Substitutions in an antibody Fv against an ester cyclase

The target is an ester cyclase from Actinomycetes: MGASDLSDRYRTYISRCNARRFDELREFVAPDVVASETAEGIDNYIAGIEAVVTGFADYRWDLQHLLVDGTWIAARLLGSGTHTGPFRGIAATGRAVRVQELAMYRTEGGMITRCWGDLGATLRDELVSGDGSRGRSTLRG

The starting Fv, with its heavy chain (HC) and light chain (LC) each numbered sequentially, is: VH: QVQLVQSGAEVKKPGASVKVSCKAFGYTFTGALLHWVRQAPGQGLEWVGWILDSEGKTNYAQKFQGRVTMTRDTSISTAYMELSRLRSDDTAVYYCARIRTGWSDEDIWGQGTMVTVSS VL: DIQMTQSPSSVSASVGDRVTIACRASESIDDFLNWYQQRPGKAPQLLIYAADNLQSGVPSRFSGSGSGTDFTLTINSLQPEDFATYYCQQDKEGRLTFGGGTKLEIK

Here is the predicted structure of the unmutated complex.
């Protein structure tokens, strides 16, 4: 798979996430995918992405930079949404969030087989630091 | 394509309650915040609160706590704001709105509902 | 709740002028700041989101700047249709507050 083909496939993959067409991610992600934030397998991988939009119904992935080297993909994304549903044990707060995501992927035959990303942890950390109490309030005089 | 359409103007006496409706067209209640914002004649914008359209969870400005109740009916994509124990300084235009939170272009305001409280 | 202080409360200016409007938050709101334009008898319309991002369809003579506690809306080359009241609005903590507004009058 050439670099321009992988680049086009990844942009399409992100478009499908933004369109909530999660069943179509099976065209881009291997059945036995291993990801840093989910259990092995495509069903768990998709469930992880679904959890983001459950917590942030309006969540949007905005791809900023995309680098392809052989079978490797590195991406920088800006994410944004409103905390309108439960997310990793935190009930909806109504907070707006804006986060950066740095993700790395390995592919085989144009299919993602490995994903290194920490979006879930990043979003949870954002919510914990601003969960109705200001994160700096513990140190305020 | 997305619109918020509010109920018509209301005239109320002090001590009464008012219930304003806000019907959404072009989307369903699946997890967005719907805000209520009011504006007294010649005055600025004042946030009243929000309702989570999918679950009915609410968050009210402190000033309105105990007097406002926000509800919704997902089957008809309609939200409601009820303000009780009205007084003359509640005279205002009441807006429902979806407020933009990021890269989406969904900042949508209803046309406003004038509520007049007079003896 | 976070208080938003807007200045000036009103300004008179001529067509073609540059106008700046300031907004100060009582504590840091990072870039969680919107600017709205409201014409008489109309609902507010979003101009700027996330402090400095122009809403689709808004003329490029509008711009926003700032982060933290101090924010500015700038209108370059003021036009007759810019007669309106302008509001800043924050949502950092999931509870919205608005500035008091700035009425822009065209001389």
């Amino acid at each position: 798979m050439g670099a321009s083909d992988l680049s086009d496939r990844y942009r399409t993959y992100i478009s499908r996430c933004n369109a909530r067409r999660f069943d179509e991610l099976r065209e881009f992600v291997a059945p036995d995918v291993v990801a840093s934030e989910t259990a092995e397998g495509i069903d768990n991988y998709i469930a992880g992405i679904e959890a983001v939009v459950t917590g942030f119904a309006d969540y949007r992935w905005d791809l900023q930079h995309l680098l392809v080297d052989g079978t490797w993909i590195a991406a920088r994304l800006l994410g944004s949404g409103t905390h309108t549903g439960p997310f990793r044990g935190i009930a909806a707060t109504g907070r707006a969030v804006r986060v950066q995501e740095l993700a790395m992927y390995r592919t085989e035959g144009g299919m993602i087989t490995r994903c290194w990303g920490d979006l879930g942890a990043t979003l949870r950390d954002e919510l914990v630091s601003g969960d109705g109490s200001r994160g700096r309030s513990t140190l305020r005089g | 394509q997305v619109q918020l359409v509010q109920s018509g103007a209301e005239v109320k006496k002090p001590g009464a309650s008012v219930k304003v409706s806000c019907k959404a067209f072009g989307y369903t209640f699946t997890g967005a915040l719907l805000h209520w914002v009011r504006q007294a004649p010649g005055q600025g914008l004042e946030w009243v609160g929000w309702i989570l359209d999918s679950e009915g969870k609410t968050n009210y400005a402190q000033k309105f706590q105990g007097r406002v109740t926000m509800t919704r009916d997902t089957s008809i994509s309609t939200a409601y704001m009820e303000l009780s124990r009205l007084r003359s300084d509640d005279t205002a235009v009441y807006y429902c709105a979806r407020i933009r939170t990021g890269w989406s272009d969904e900042d949508i305001w209803g046309q406003g509902t004038m509520v007049t409280v007079s003896s | 709740d976070i208080q938003m202080t807007q200045s000036p409360s009103s300004v008179s200016a001529s067509v073609g002028d540059r106008v700046t409007i300031a907004c100060r938050a009582s504590e840091s709101i990072d870039d969680f700041l919107n600017w709205y334009q409201q014409r008489p008898g109309k609902a507010p319309q979003l101009l700027i989101y996330a402090a400095d991002n122009l809403q689709s369809g808004v003329p490029s003579r509008f711009s926003g700047s700032g982060s933290g506690t101090d924010f500015t809306l700038t209108i370059n080359s003021l036009q007759p249709e810019d007669f309106a009241t302008y509001y800043c609005q924050q949502d950092k903590e999931g509870r919205l507050t608005f500035g008091g507004g700035t009425k822009l009058e065209i001389k």

Every structure and binding outcome here is a computed prediction, and none has been measured.

Does tyrosine in place of LC Asp31, which forms a salt bridge from CDR-L1 to the target's Arg98, leave affinity intact? No, predicted affinity drops, and the starting design remains the incumbent, the best so far. The variant cannot be placed reliably on the target, so its contacts are unknown. The likely cost is the charge, since a neutral ring cannot pair with arginine as a carboxylate does.

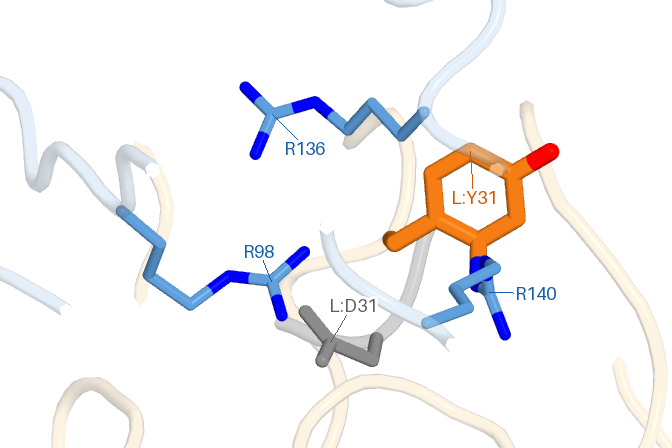
Tyrosine (orange) in place of LC Asp31 (gray), with the target's Arg98, Arg136 and Arg140 in blue. These views use one predicted model apiece and draw its polar contacts as dashes; a bond that most other predictions lack is treated as absent in the text.

HC Thr101, in CDR-H3, hydrogen-bonds to the target's Thr82 and rests against its Ala96. Is a variant with isoleucine here worse at binding than the incumbent? No, it is predicted to be better, and it becomes the incumbent. The binder shifts on the target, with isoleucine lying against target Gly81 and its backbone hydrogen-bonding to target Arg98. Isoleucine keeps threonine's branched shape but is larger and nonpolar, which may favor the new seating enough to repay the lost hydroxyl.

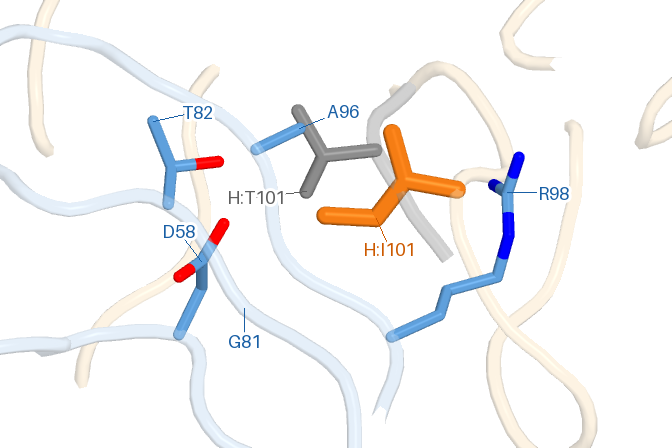
Isoleucine in place of HC Thr101, with the target's Gly81, Thr82, Ala96 and Arg98.

Had lysine stood in place of HC Leu33, a CDR-H1 residue touching the target's Thr82, would the binder hold on more firmly? No, far less firmly by prediction, so leucine stays. No dependable arrangement of the complex emerges. Plausibly this spot is too sheltered for lysine, whose charge is costly to strip of water.

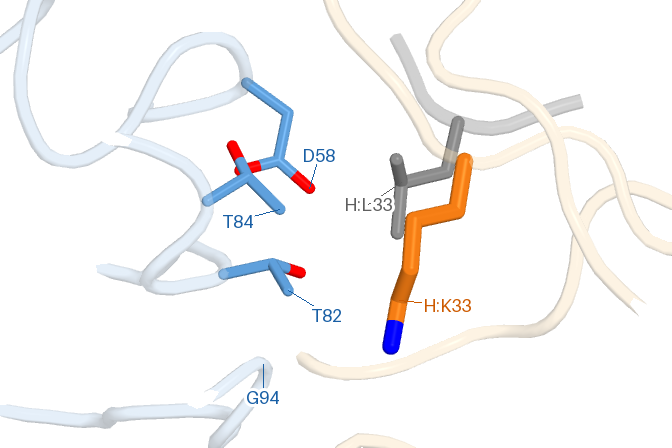
Lysine in place of HC Leu33, with the target's Asp58, Thr82, Thr84 and Gly94.

HC Gly102, in CDR-H3, only grazes the target's Ser80 and Arg98. Does a variant with tyrosine in its place grip more tightly? Seemingly not; its modelled grip loosens greatly, and glycine is retained. The structure is too uncertain to show why. There may be no room for a ring, or the loop may need a backbone conformation that glycine adopts most easily.

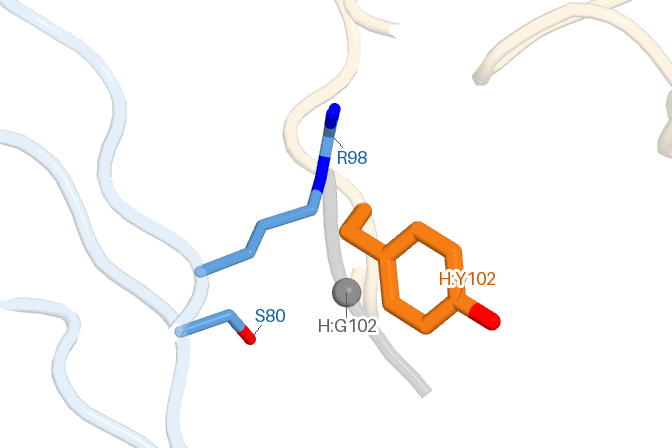
Tyrosine in place of HC Gly102, with the target's Ser80 and Arg98.

If tyrosine were adopted in place of HC Leu52, which leans on the target's Ala57 from CDR-H2, would it be worth keeping? No, predicted binding declines sharply, and the incumbent stands. With no trustworthy placement to inspect, we can only infer that a long, rigid ring fits poorly where a smaller aliphatic side chain meets alanine.

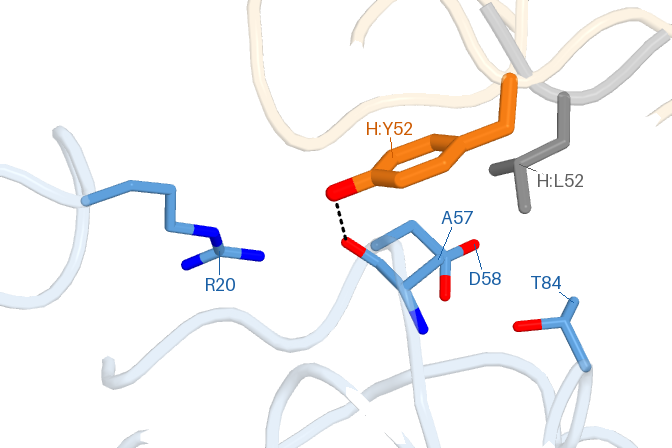
Tyrosine in place of HC Leu52, with the target's Arg20, Ala57, Asp58 and Thr84.

What verdict would you give tryptophan in place of LC Ala50, a CDR-L2 residue that scarcely reaches the target's Arg98? Neutral; computed binding is about flat, and alanine stays. The indole does settle against that arginine. Meanwhile HC Ile101 gains contact with target Asp58 but loses its backbone bond to target Arg98. Target Asp62 gains hydrogen bonds from HC Ser104 and the backbone of HC Trp103, while losing its packing with the serine. These gains and losses may simply cancel.

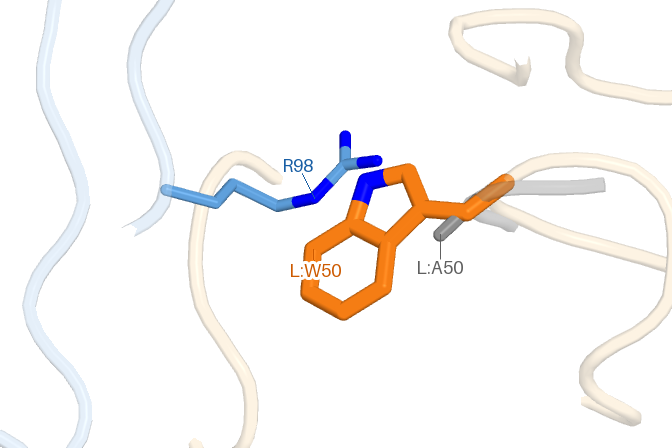
Tryptophan in place of LC Ala50, with the target's Arg98.

LC Glu93, in CDR-L3, makes only glancing contact with the target's Gly94 and Arg95. Does methionine in its place leave affinity unchanged? No, predicted affinity actually increases greatly, and this variant becomes the incumbent. Methionine fits closely against both residues. Elsewhere HC Ile101 trades its contact with target Gly81 and its bond to target Arg98 for contact with target Asp58, and HC Ser104 loses its packing against target Asp62. Glutamate might look the natural neighbor for arginine, but a flexible nonpolar chain probably does better at covering glycine and the arginine's hydrocarbon stem.

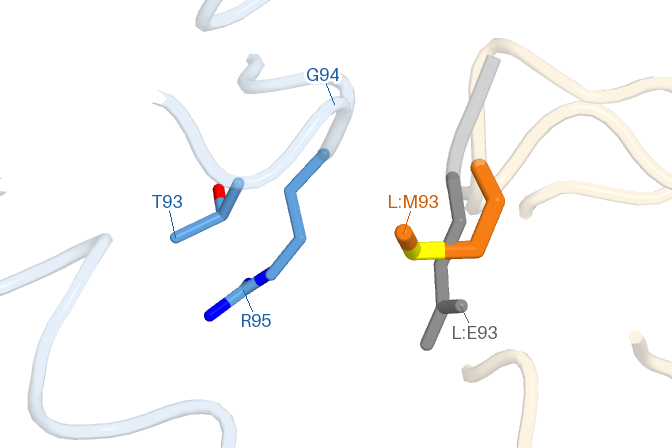
Methionine in place of LC Glu93, with the target's Thr93, Gly94 and Arg95.

HC Ala32, in CDR-H1, just brushes the target's Asp58. Is a variant with leucine here worse at binding than the incumbent? Yes, it is predicted to be far worse, and it is set aside. Leucine engages the aspartate no more than alanine does, while HC Ile101 moves from target Asp58 to target Ala96. Nonpolar bulk beside a carboxylate may be unwelcome, but the contacts hardly explain so large a loss.

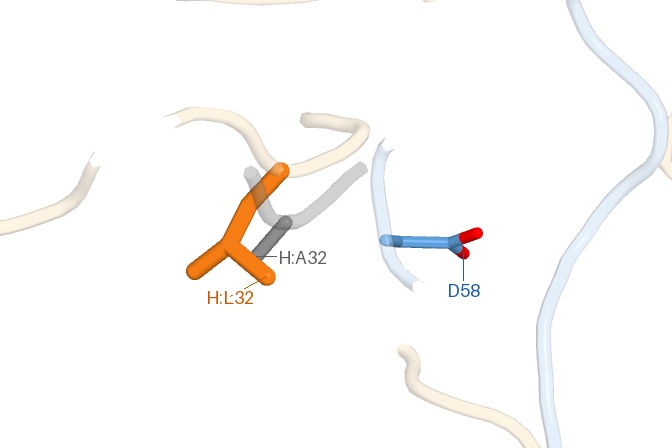
Leucine in place of HC Ala32, with the target's Asp58.

Had histidine stood in place of that same HC Ala32, at the fringe of the target's Asp58, would the binder hold on more firmly? No, it is expected to hold about as firmly as before, so alanine remains. Histidine hydrogen-bonds to target Arg60, perhaps just repaying the cost of fitting it in. Size alone therefore seems not to explain leucine's result; polarity or shape probably matters too.

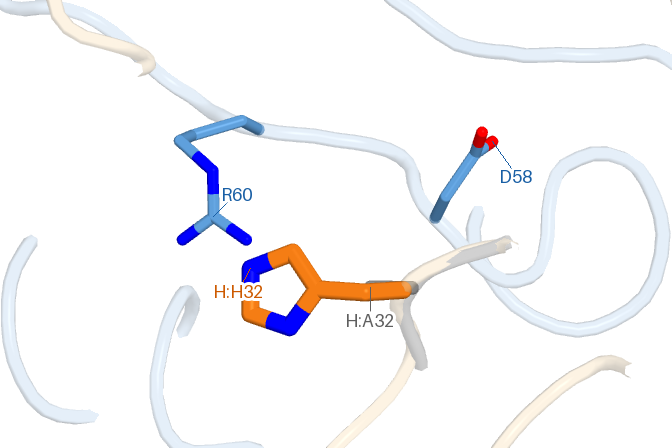
Histidine in place of HC Ala32, with the target's Asp58 and Arg60.

Does valine in place of LC Asn53, a CDR-L2 residue in faint contact with the target's Arg140, tighten the binder's grip? Seemingly not; the modelled grip stays similar, and asparagine is kept. Valine's contact is equally faint, although HC Trp103 now meets target Leu139. This position is probably too peripheral for the exchange to matter.

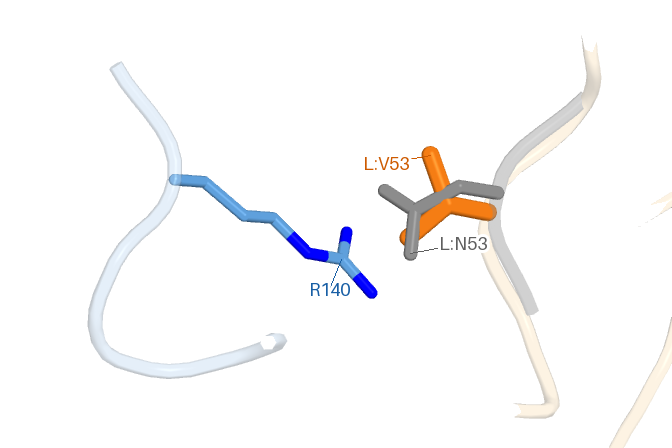
Valine in place of LC Asn53, with the target's Arg140.

HC Glu55, in CDR-H2, lies just within reach of the target's Ala57. If tyrosine were adopted here, would it be worth keeping? No, predicted binding declines, and glutamate stays. The ring only skims the same alanine and adds no new interaction. Losing the negative charge may matter, but the contacts offer no explanation.

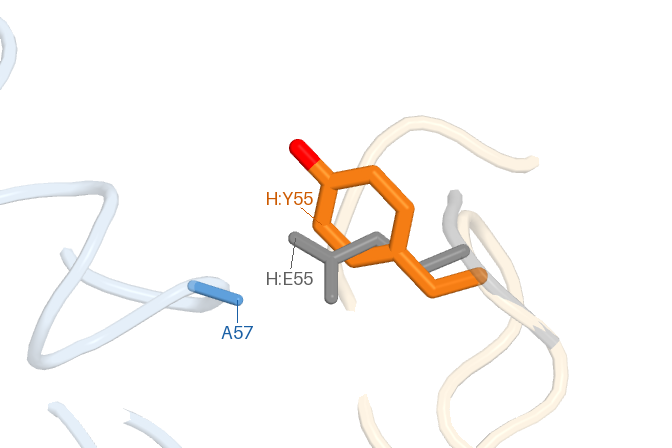
Tyrosine in place of HC Glu55, with the target's Ala57.

What verdict would you give glycine in place of HC Ile101, the CDR-H3 residue now resting against the target's Asp58? Unfavorable; computed binding goes far down, and isoleucine is retained. Glycine merely grazes target Arg98, and HC Gly31 loses its backbone hydrogen bond to target Asp58. A new salt bridge from LC Asp31 to target Arg134 does not make up the difference. Isoleucine probably both fills space and steadies the loops, which would fit its advantage over the smaller threonine as well.

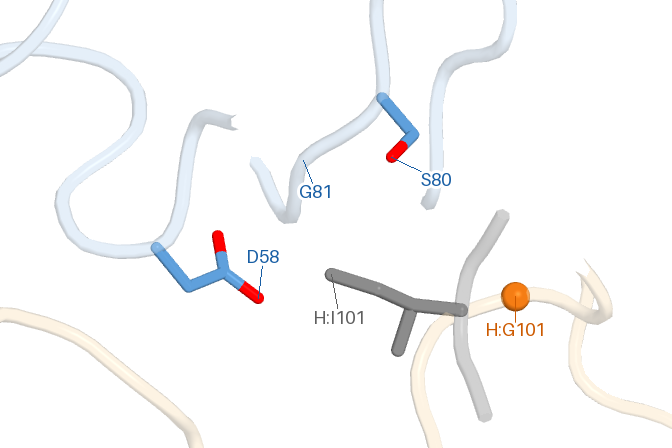
Glycine in place of HC Ile101, with the target's Asp58, Ser80 and Gly81.

HC Gly31, in CDR-H1, hydrogen-bonds backbone to backbone with the target's Asp58. Does leucine in its place leave affinity intact? No, predicted affinity drops, and the incumbent stands. Leucine lies against target Arg20, while LC Asp30 and LC Lys92 gain contact with the target's Gly132 and Arg95, respectively. The backbone bond is gone, however, suggesting that the close approach glycine allows is worth more than the added packing.

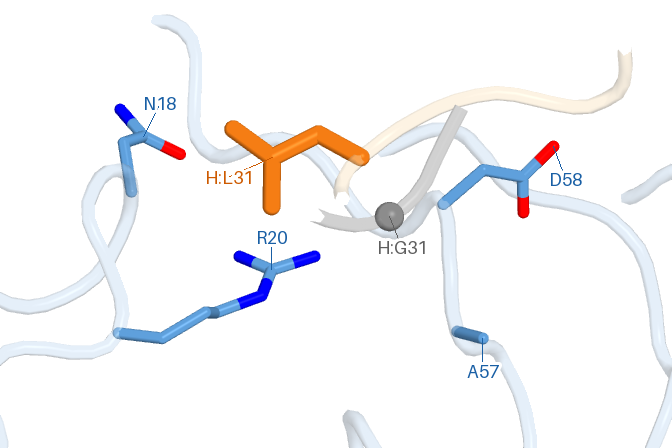
Leucine in place of HC Gly31, with the target's Asn18, Arg20, Ala57 and Asp58.

HC Trp103, in CDR-H3, sits against the target's Leu78. Is a variant with proline here worse at binding than the incumbent? No, it is predicted to be roughly equivalent, and tryptophan stays. Proline keeps the contact with target Leu78 and also presses against target Asp62. A compact nonpolar ring apparently covers enough of this patch, and its stiffness may offset the lost surface.

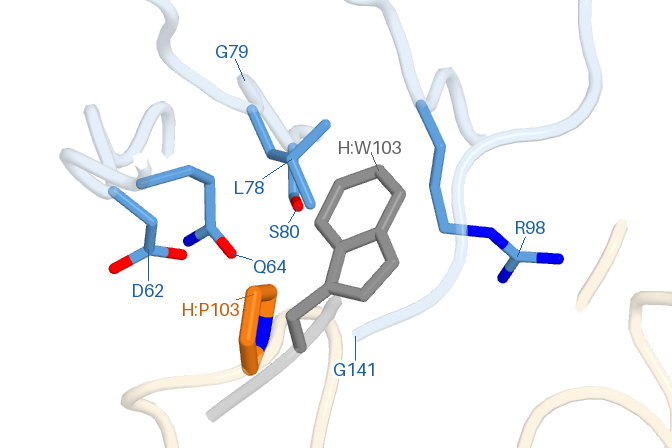
Proline in place of HC Trp103, with the target's Asp62, Leu78, Ser80 and Arg98.

Had isoleucine stood in place of HC Leu52, the CDR-H2 neighbor of the target's Ala57, would the binder hold on more firmly? Yes, more firmly by prediction, and this variant becomes the incumbent. Isoleucine touches both Ala57 and Thr84 on the target, and HC Thr30 now rests against target Arg20 and bonds to it through its own backbone. Moving the branch nearer the backbone seems to improve the fit without the added bulk that tyrosine brings.

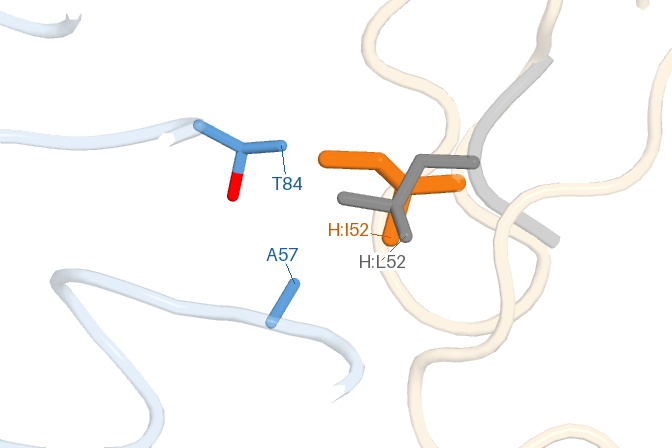
Isoleucine in place of HC Leu52, with the target's Ala57 and Thr84.

LC Phe32, in CDR-L1, lies across the target's Ala96 and Arg98. Does a variant with glutamine in its place hold on more tightly? Seemingly not; its modelled grip loosens, so phenylalanine remains. Glutamine exchanges that packing for a hydrogen bond to the backbone of target Ala96. HC Ile101 leaves target Asp58 for the target's Gly81 and Arg98, and LC Lys92 meets target Arg95. A bond that water could equally supply is probably poor payment for a broad aromatic face against arginine.

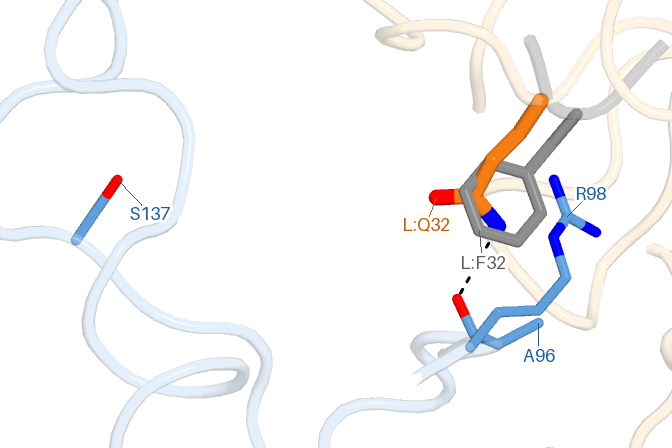
Glutamine in place of LC Phe32, with the target's Ala96, Arg98 and Ser137.

What verdict would you give glutamine in place of LC Gly94, a CDR-L3 residue whose backbone hydrogen-bonds to that of the target's own Gly94? Unfavorable; computed binding goes down, and glycine is kept. The bond survives, glutamine reaches target Thr82, and HC Ile101 adds contact with target Gly81, so the contacts do not explain the decline. A side chain here may strain the loop.

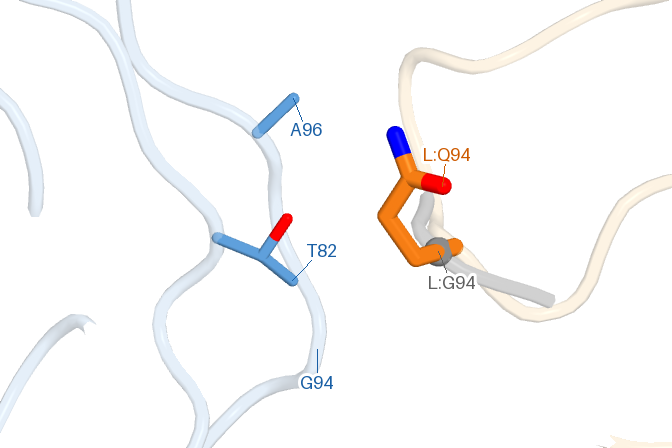
Glutamine in place of LC Gly94, with the target's Thr82, Gly94 and Ala96.

The best design overall carries isoleucine in place of HC Thr101, methionine in place of LC Glu93 and isoleucine in place of HC Leu52. It is predicted to bind far better than the start, with a confidently modelled interface, and its sequence is: VH: QVQLVQSGAEVKKPGASVKVSCKAFGYTFTGALLHWVRQAPGQGLEWVGWIIDSEGKTNYAQKFQGRVTMTRDTSISTAYMELSRLRSDDTAVYYCARIRIGWSDEDIWGQGTMVTVSS VL: DIQMTQSPSSVSASVGDRVTIACRASESIDDFLNWYQQRPGKAPQLLIYAADNLQSGVPSRFSGSGSGTDFTLTINSLQPEDFATYYCQQDKMGRLTFGGGTKLEIK

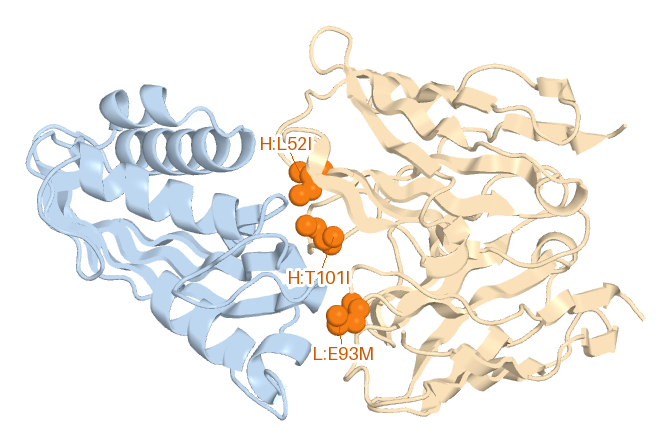
The whole final complex, with the target pale blue, the binder pale orange and the side chains that differ from the start as orange spheres.

What, then, does this target want from a binder? The predictions favor well-fitted nonpolar side chains: isoleucine at HC 101 against target Asp58, isoleucine at HC 52 against target Ala57 and Thr84, leucine at HC 33 against target Asp58 and Thr82, and methionine at LC 93 over target Gly94 and Arg95. Around target Arg98, they favor a negative charge at LC 31 and an aromatic ring at LC 32. Against target Leu78, tryptophan or proline serves at HC 103.

They also favor keeping glycine at HC 31, HC 102 and LC 94. They weigh against lysine at HC 33, leucine at HC 32, tyrosine at HC 52 or HC 55, and removing the side chain at HC 101. Added contacts alone do not ensure better predicted binding, especially when they displace a backbone hydrogen bond or good packing.